# Design review: a minibinder against ribosomal protein eS24

The binder covered a largely basic surface on small ribosomal subunit protein eS24 from Thermoproteaceae. A helical patch of leucine and tyrosine lay among arginines and lysines, with a strand to one side and the target's C-terminal tail to the other.

Target sequence: MTRLINVRDNRVISRKEVTMEVWHPGLPTPSRLQLREEVAKALGVDVKQIYVIRVVTEYGRHRSIIEAHVYDDPTVGERVEPLYVKLRNMPKEEARRLGRK

Starting binder, 72 residues: MSEKEAREKLKEVYQRFEELREIAEEQGDDDAKEDIEFFMDIIEDILKEGVTENAYRMMAQAAEEVQDLINQ

All structures and binding outcomes here came from computation, and none was measured.

The binder met the target through helices 2 and 3 and the loop between them. Each design was built on, and compared with, the best one so far, called the template. Mutated residues are always the binder's, and the partners they touched are the target's.

## The two contact helices

The first design combined Asp45→Glu and Ala62→Ser. Asp45 in helix 2 had formed a salt bridge with Arg96, while Ala62 in helix 3 had only grazed Tyr84. Predicted binding was stronger, and this became the template. Glu45 rested against Arg96 without the bridge, and Ser62 sat against Tyr84. Closer contact with the ring may have helped, though neither mutation was tested alone.

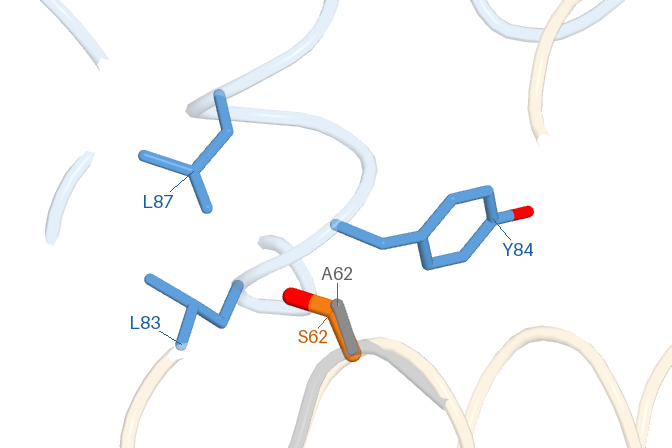
Ala62→Ser, with the old side chain gray, the new one orange, and target Leu83, Tyr84 and Leu87 blue. Only one of the repeated predictions is pictured each time, with dashes for its possible hydrogen bonds; the discussion ignores those that don't recur across predictions.

Asp31→Ile and Glu49→Met changed opposite ends of helix 2. Asp31 had paired with Arg32 and touched Val55; Glu49 had bridged to Arg96 and Arg100. The pair was computed to be highly unfavorable. The binder could not be placed reliably, plausibly because neither hydrophobic side chain could offset arginine's charge.

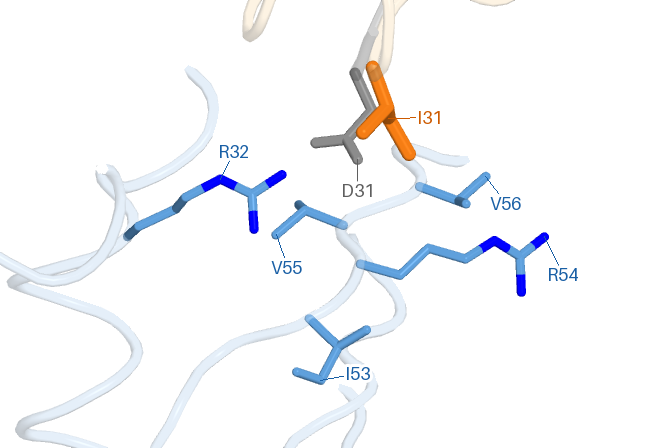
Asp31→Ile beside target Arg32, Arg54 and Val55.

Next came Asp29→Trp and Glu65→Leu. Loop residue Asp29 had brushed Arg54, whereas Glu65 had lain against Pro82, Leu83 and Tyr84, hydrogen bonding to the backbone of the latter two. Predicted binding was far weaker, with no dependable pose. Glu65 probably capped the start of a target helix, where exposed backbone amides need an acceptor that leucine's side chain lacks.

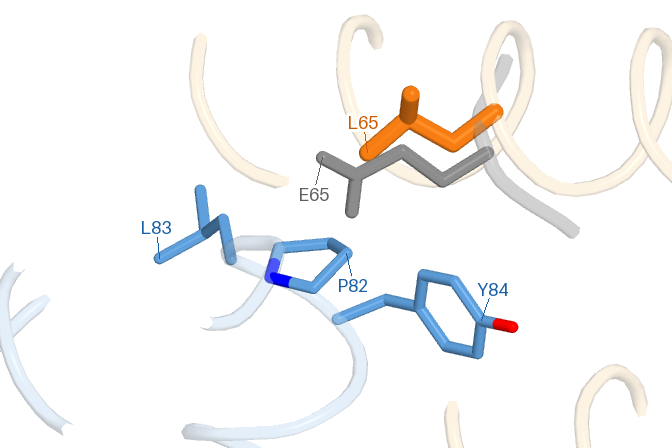
Glu65→Leu beside target Pro82, Leu83 and Tyr84.

## The patch around target Tyr84 and Leu87

Phe38→Trp enlarged a ring that had rested on Leu87, Arg88 and Lys92, while Glu65→Ile replaced the apparent cap. This design was far inferior by the score. Trp38 kept the same partners, but Ile65 touched only Tyr84. Elsewhere, binder Thr52 and Met58 gained contacts with the target's tail, and binder Asp41 lost Lys92. The missing backbone hydrogen bonds seemed the likeliest cost.

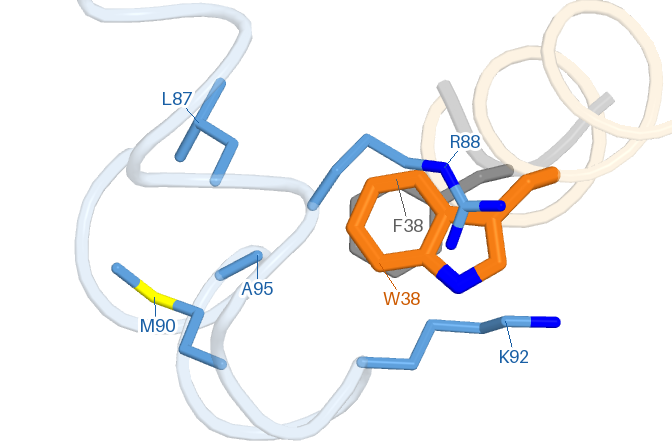
Phe38→Trp beside target Leu87, Arg88 and Lys92.

Glu65→Leu and Leu69→Phe altered two helix 3 residues that had both touched Tyr84. Together they were predicted to diminish binding sharply, and the binder's position became uncertain. Extra hydrophobic surface apparently could not replace the glutamate's hydrogen bonds, and the larger ring may also have fitted poorly.

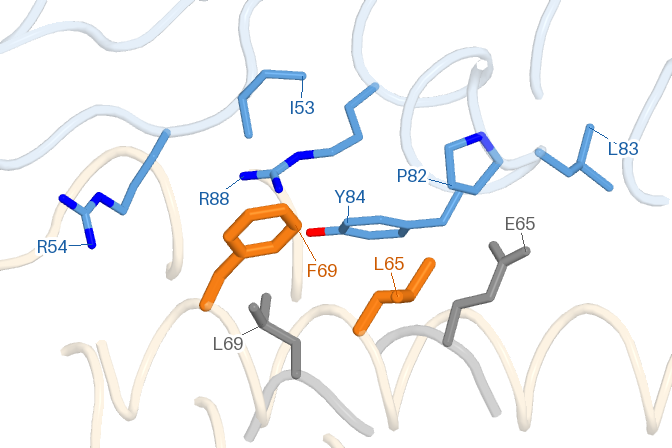
Glu65→Leu and Leu69→Phe with target Pro82, Leu83, Tyr84 and Arg88.

## The target's tail and the neighboring patch

Glu45→Gly removed a side chain that had leaned on Arg96. Its companion, Ala55→His, enlarged a residue that had nestled against Gly99 and shared a backbone hydrogen bond with it. Predicted binding was much weaker, and no convincing complex emerged. Histidine may have crowded this close approach, while glycine tends to loosen helices.

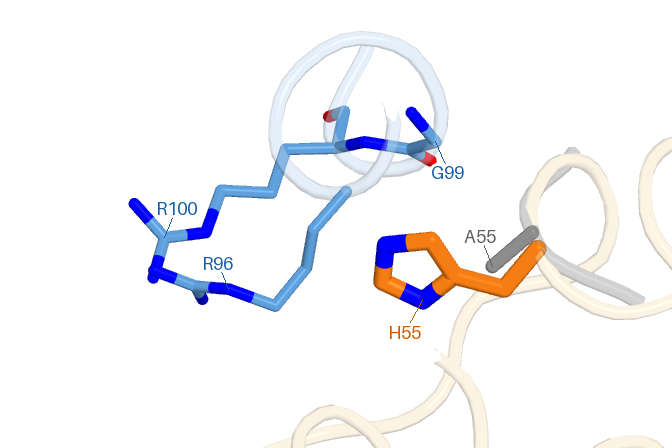
Ala55→His, laid onto the template's pose, with target Arg96, Gly99 and Arg100.

Phe38→Leu, Glu49→Phe and Glu65→Asp changed the ring over Leu87, the acid bridging Arg96 and Arg100, and the cap. The combination was computed to be strongly unfavorable, leaving the contacts unresolved. Phenylalanine could not form salt bridges, and aspartate may have been too short to reach the target backbone.

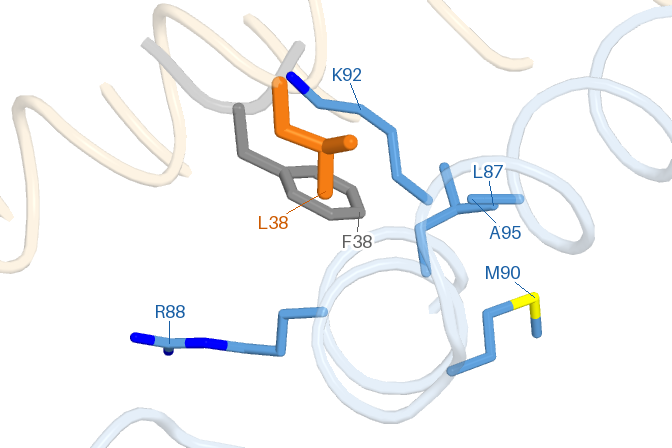
Phe38→Leu near target Leu87, Arg88 and Lys92.

Another design carried Glu34→Asp, Glu49→Asp and Glu65→Lys. Glu34 had only skimmed Arg88, while the other two had held the arginine pair and the start of the target helix. It was greatly inferior by the score and had no trustworthy pose. Lysine likely suited the helix's partial positive charge poorly, and Asp49 may have lacked reach.

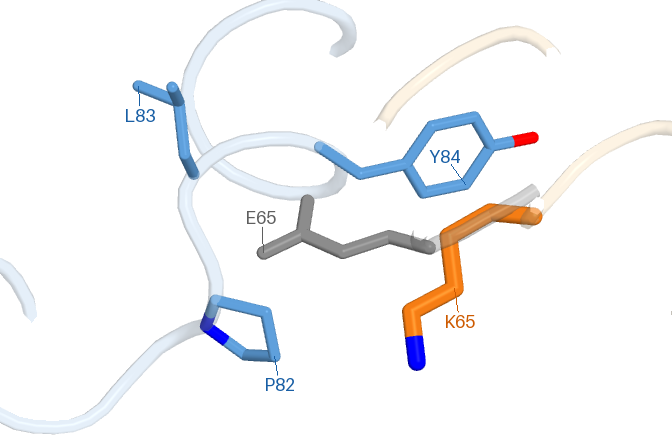
Glu65→Lys beside target Pro82, Leu83 and Tyr84.

## The hydrophobic center and its borders

Asp31→Glu lengthened the partner of Arg32, Ile46→Val trimmed a side chain touching Arg96, and Met58→Phe replaced one lying among Leu83, Leu87 and Leu98. These mutations were predicted to diminish binding greatly. With the complex poorly defined, one possible explanation was that a rigid ring fitted the leucines less well than flexible methionine.

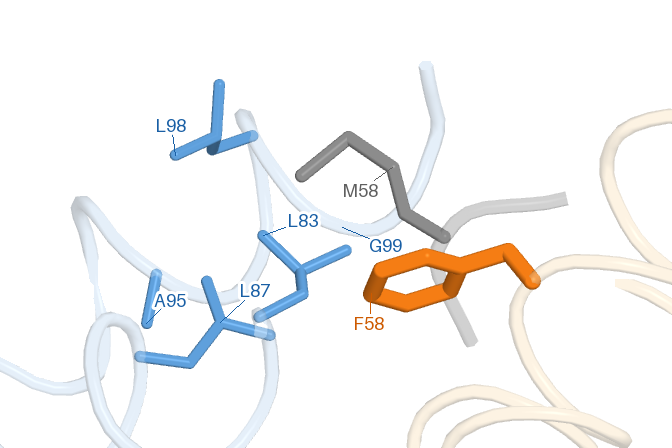
Met58→Phe among target Leu83, Leu87 and Leu98.

Phe38→Leu and Phe39→Asp replaced adjacent rings. Both had covered Leu87 and Arg88, with Phe38 also reaching Lys92 and Phe39 reaching Tyr84. Predicted binding was far weaker, and the binder found no clear placement. Losing aromatic surface while putting a charge against a hydrophobic patch was probably costly.

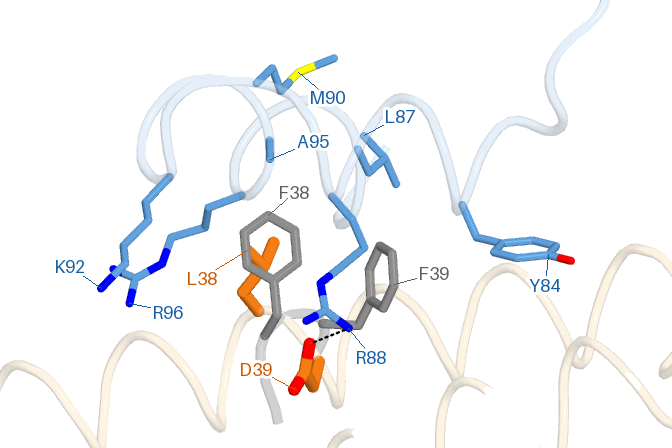
Phe38→Leu and Phe39→Asp with target Tyr84, Leu87, Arg88 and Lys92.

Thr52→Val accompanied Glu65→Lys. Both original residues had hydrogen bonded to target backbone, Thr52 at Gly99 and Glu65 at Leu83 and Tyr84. The result was computed to be very unfavorable, without a reliable pose. Neither new side chain carried an oxygen, so polar anchoring may have suffered at both ends of helix 3.

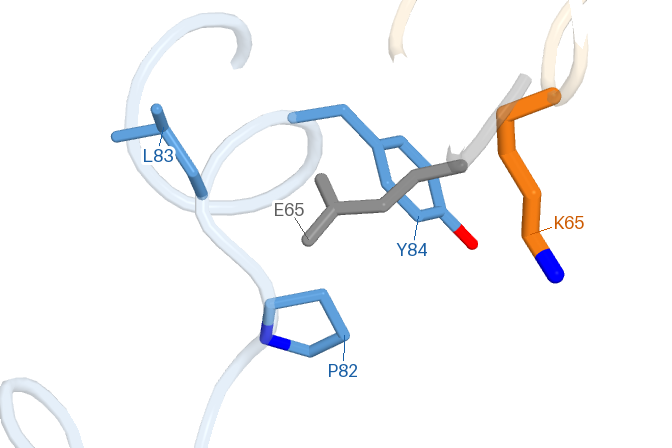
Glu65→Lys with target Pro82, Leu83 and Tyr84.

Ala55→Ser and Ser62→Thr slightly enlarged the residues facing Gly99 and Tyr84, respectively. Predicted binding was essentially unchanged, so the template stayed. Both positions kept their contacts. Binder Asp31 and Glu34 gained salt bridges to Arg88 and Arg32, while binder Phe39, Asp41 and Met58 lost touch with Arg88, Lys92 and Leu83, respectively. These shifts may have canceled out.

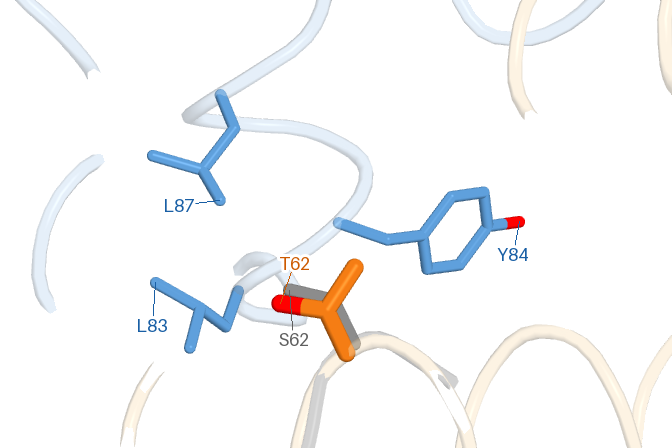
Ser62→Thr beside target Leu83, Tyr84 and Leu87.

## Along binder helix 2

Asp31→Thr removed the charge facing Arg32, and Phe39→Tyr added a hydroxyl to the ring against Tyr84, Leu87 and Arg88. By the score, this design was far inferior. Its contacts could not be established, but the hydroxyl may have been buried without a partner, or branched threonine may have suited its site poorly.

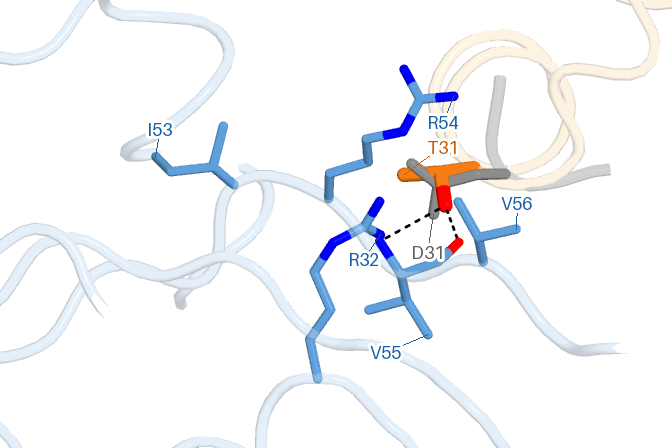
Asp31→Thr near target Arg32, Arg54 and Val55.

Ala32→Leu changed a binder residue with no lasting target contact, while Ile42→Leu reshaped one lying against Lys92 and Arg96. The pair was predicted to boost binding and was carried forward. Leu32 still made no steady contact and Leu42 kept both partners, while binder Asp41 and Glu45 lost their packing on Lys92 and Arg96. The contacts did not explain the gain; a more stable binder helix was one possibility.

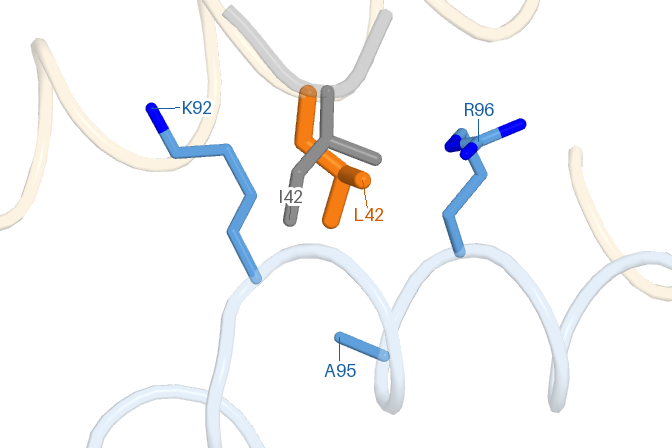
Ile42→Leu beside target Lys92, Ala95 and Arg96.

## The target's strand and the helix cap

Asp31→Asn, Ala55→Ser and Glu64→Gln came together. In this template, Asp31 had bridged to Arg32, touched Arg54 and Val55, and hydrogen bonded to Val55's backbone. Ala55 had adjoined Gly99, and Glu64 had no consistent partner. The design was superior by the score and became the template. Asn31 exchanged the salt bridge for a hydrogen bond and kept the strand contacts, Ser55 held Gly99 as before, and Gln64 stayed off the target. Hydrogen bonding thus seemed sufficient at position 31, though no single mutation could be credited.

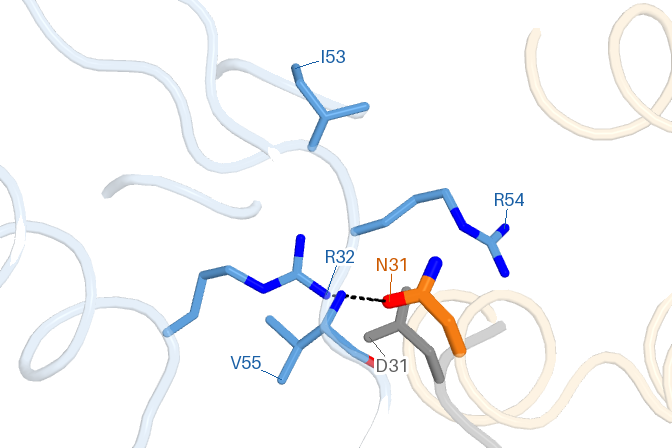
Asp31→Asn with target Arg32, Ile53, Arg54 and Val55.

Phe38→Tyr and Glu65→Leu revisited the ring on Leu87, Arg88 and Lys92 and the cap on Leu83 and Tyr84. Predicted binding was much weaker. Tyr38 hydrogen bonded to Leu87's backbone and still touched Arg88 and Lys92, but Leu65 kept only its packing on Tyr84. Binder Ser62 and Val66 lost Tyr84, and binder Asp29 lost a salt bridge to Arg54. Removing the cap probably loosened helix 3's hold.

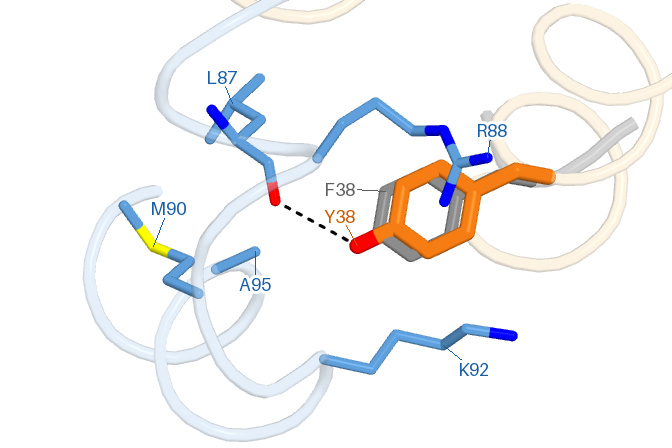
Phe38→Tyr beside target Leu87, Arg88 and Lys92.

Asn31→Asp restored the acid where asparagine had bonded to Arg32 and Val55, and Ile43→Val shortened a residue without steady target contact. This was computed to be unfavorable, and neither mutation was kept. Asp31 regained its salt bridge and retained the strand contacts, while binder Asn54 gained a hydrogen bond to Gly99's backbone. These contacts did not account for the decline, which could have reflected a preference for asparagine or poorer packing within the binder.

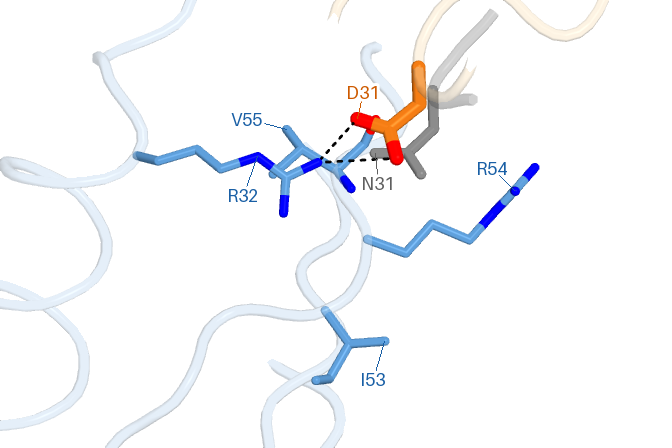
Asn31→Asp beside target Arg32, Arg54 and Val55.

## The whole interface

The best design carried Asp31→Asn, Ala32→Leu, Ile42→Leu, Asp45→Glu, Ala55→Ser, Ala62→Ser and Glu64→Gln. Its predicted binding was far stronger than the starting binder's, and its confidently modeled interface included a salt bridge from Glu45 to target Arg96.

Final sequence: MSEKEAREKLKEVYQRFEELREIAEEQGDDNLKEDIEFFMDLIEEILKEGVTENSYRMMAQSAQEVQDLINQ

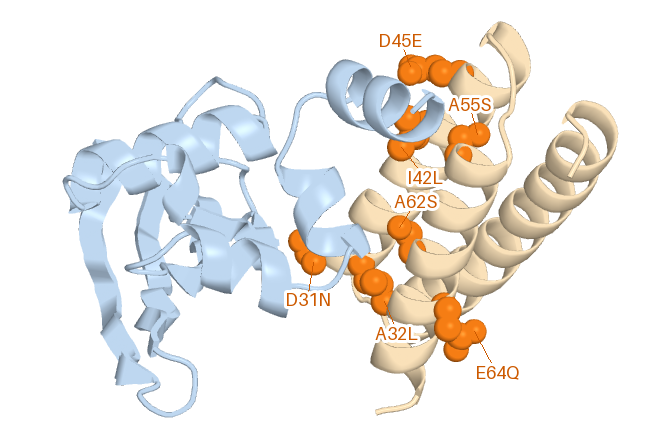
The final complex, with the target pale blue, the binder pale orange and side chains that differ from the start as orange spheres.

The predictions favored a hydrophobic center held between polar anchors. The clearest preference was for binder Glu65 against the backbone of target Leu83 and Tyr84. Every design with leucine, isoleucine, aspartate or lysine there fared far worse, although each carried other mutations too. In the center, favored designs kept binder Phe38, Phe39 and Met58 around target Leu87, with Leu42 along target Lys92 and Arg96 and a small side chain at 62 against target Tyr84.

At the edges, the predictions favored binder Glu49 between target Arg96 and Arg100, and Thr52 plus alanine or serine at 55 beside target Gly99. Binder position 31 suited asparagine or aspartate, both able to engage target Arg32 and the strand. On the evidence of these combined mutations, the changes to avoid were replacing the cap, altering the central phenylalanines, adding bulk at 55 or 58, and trading polar anchors for hydrophobic side chains.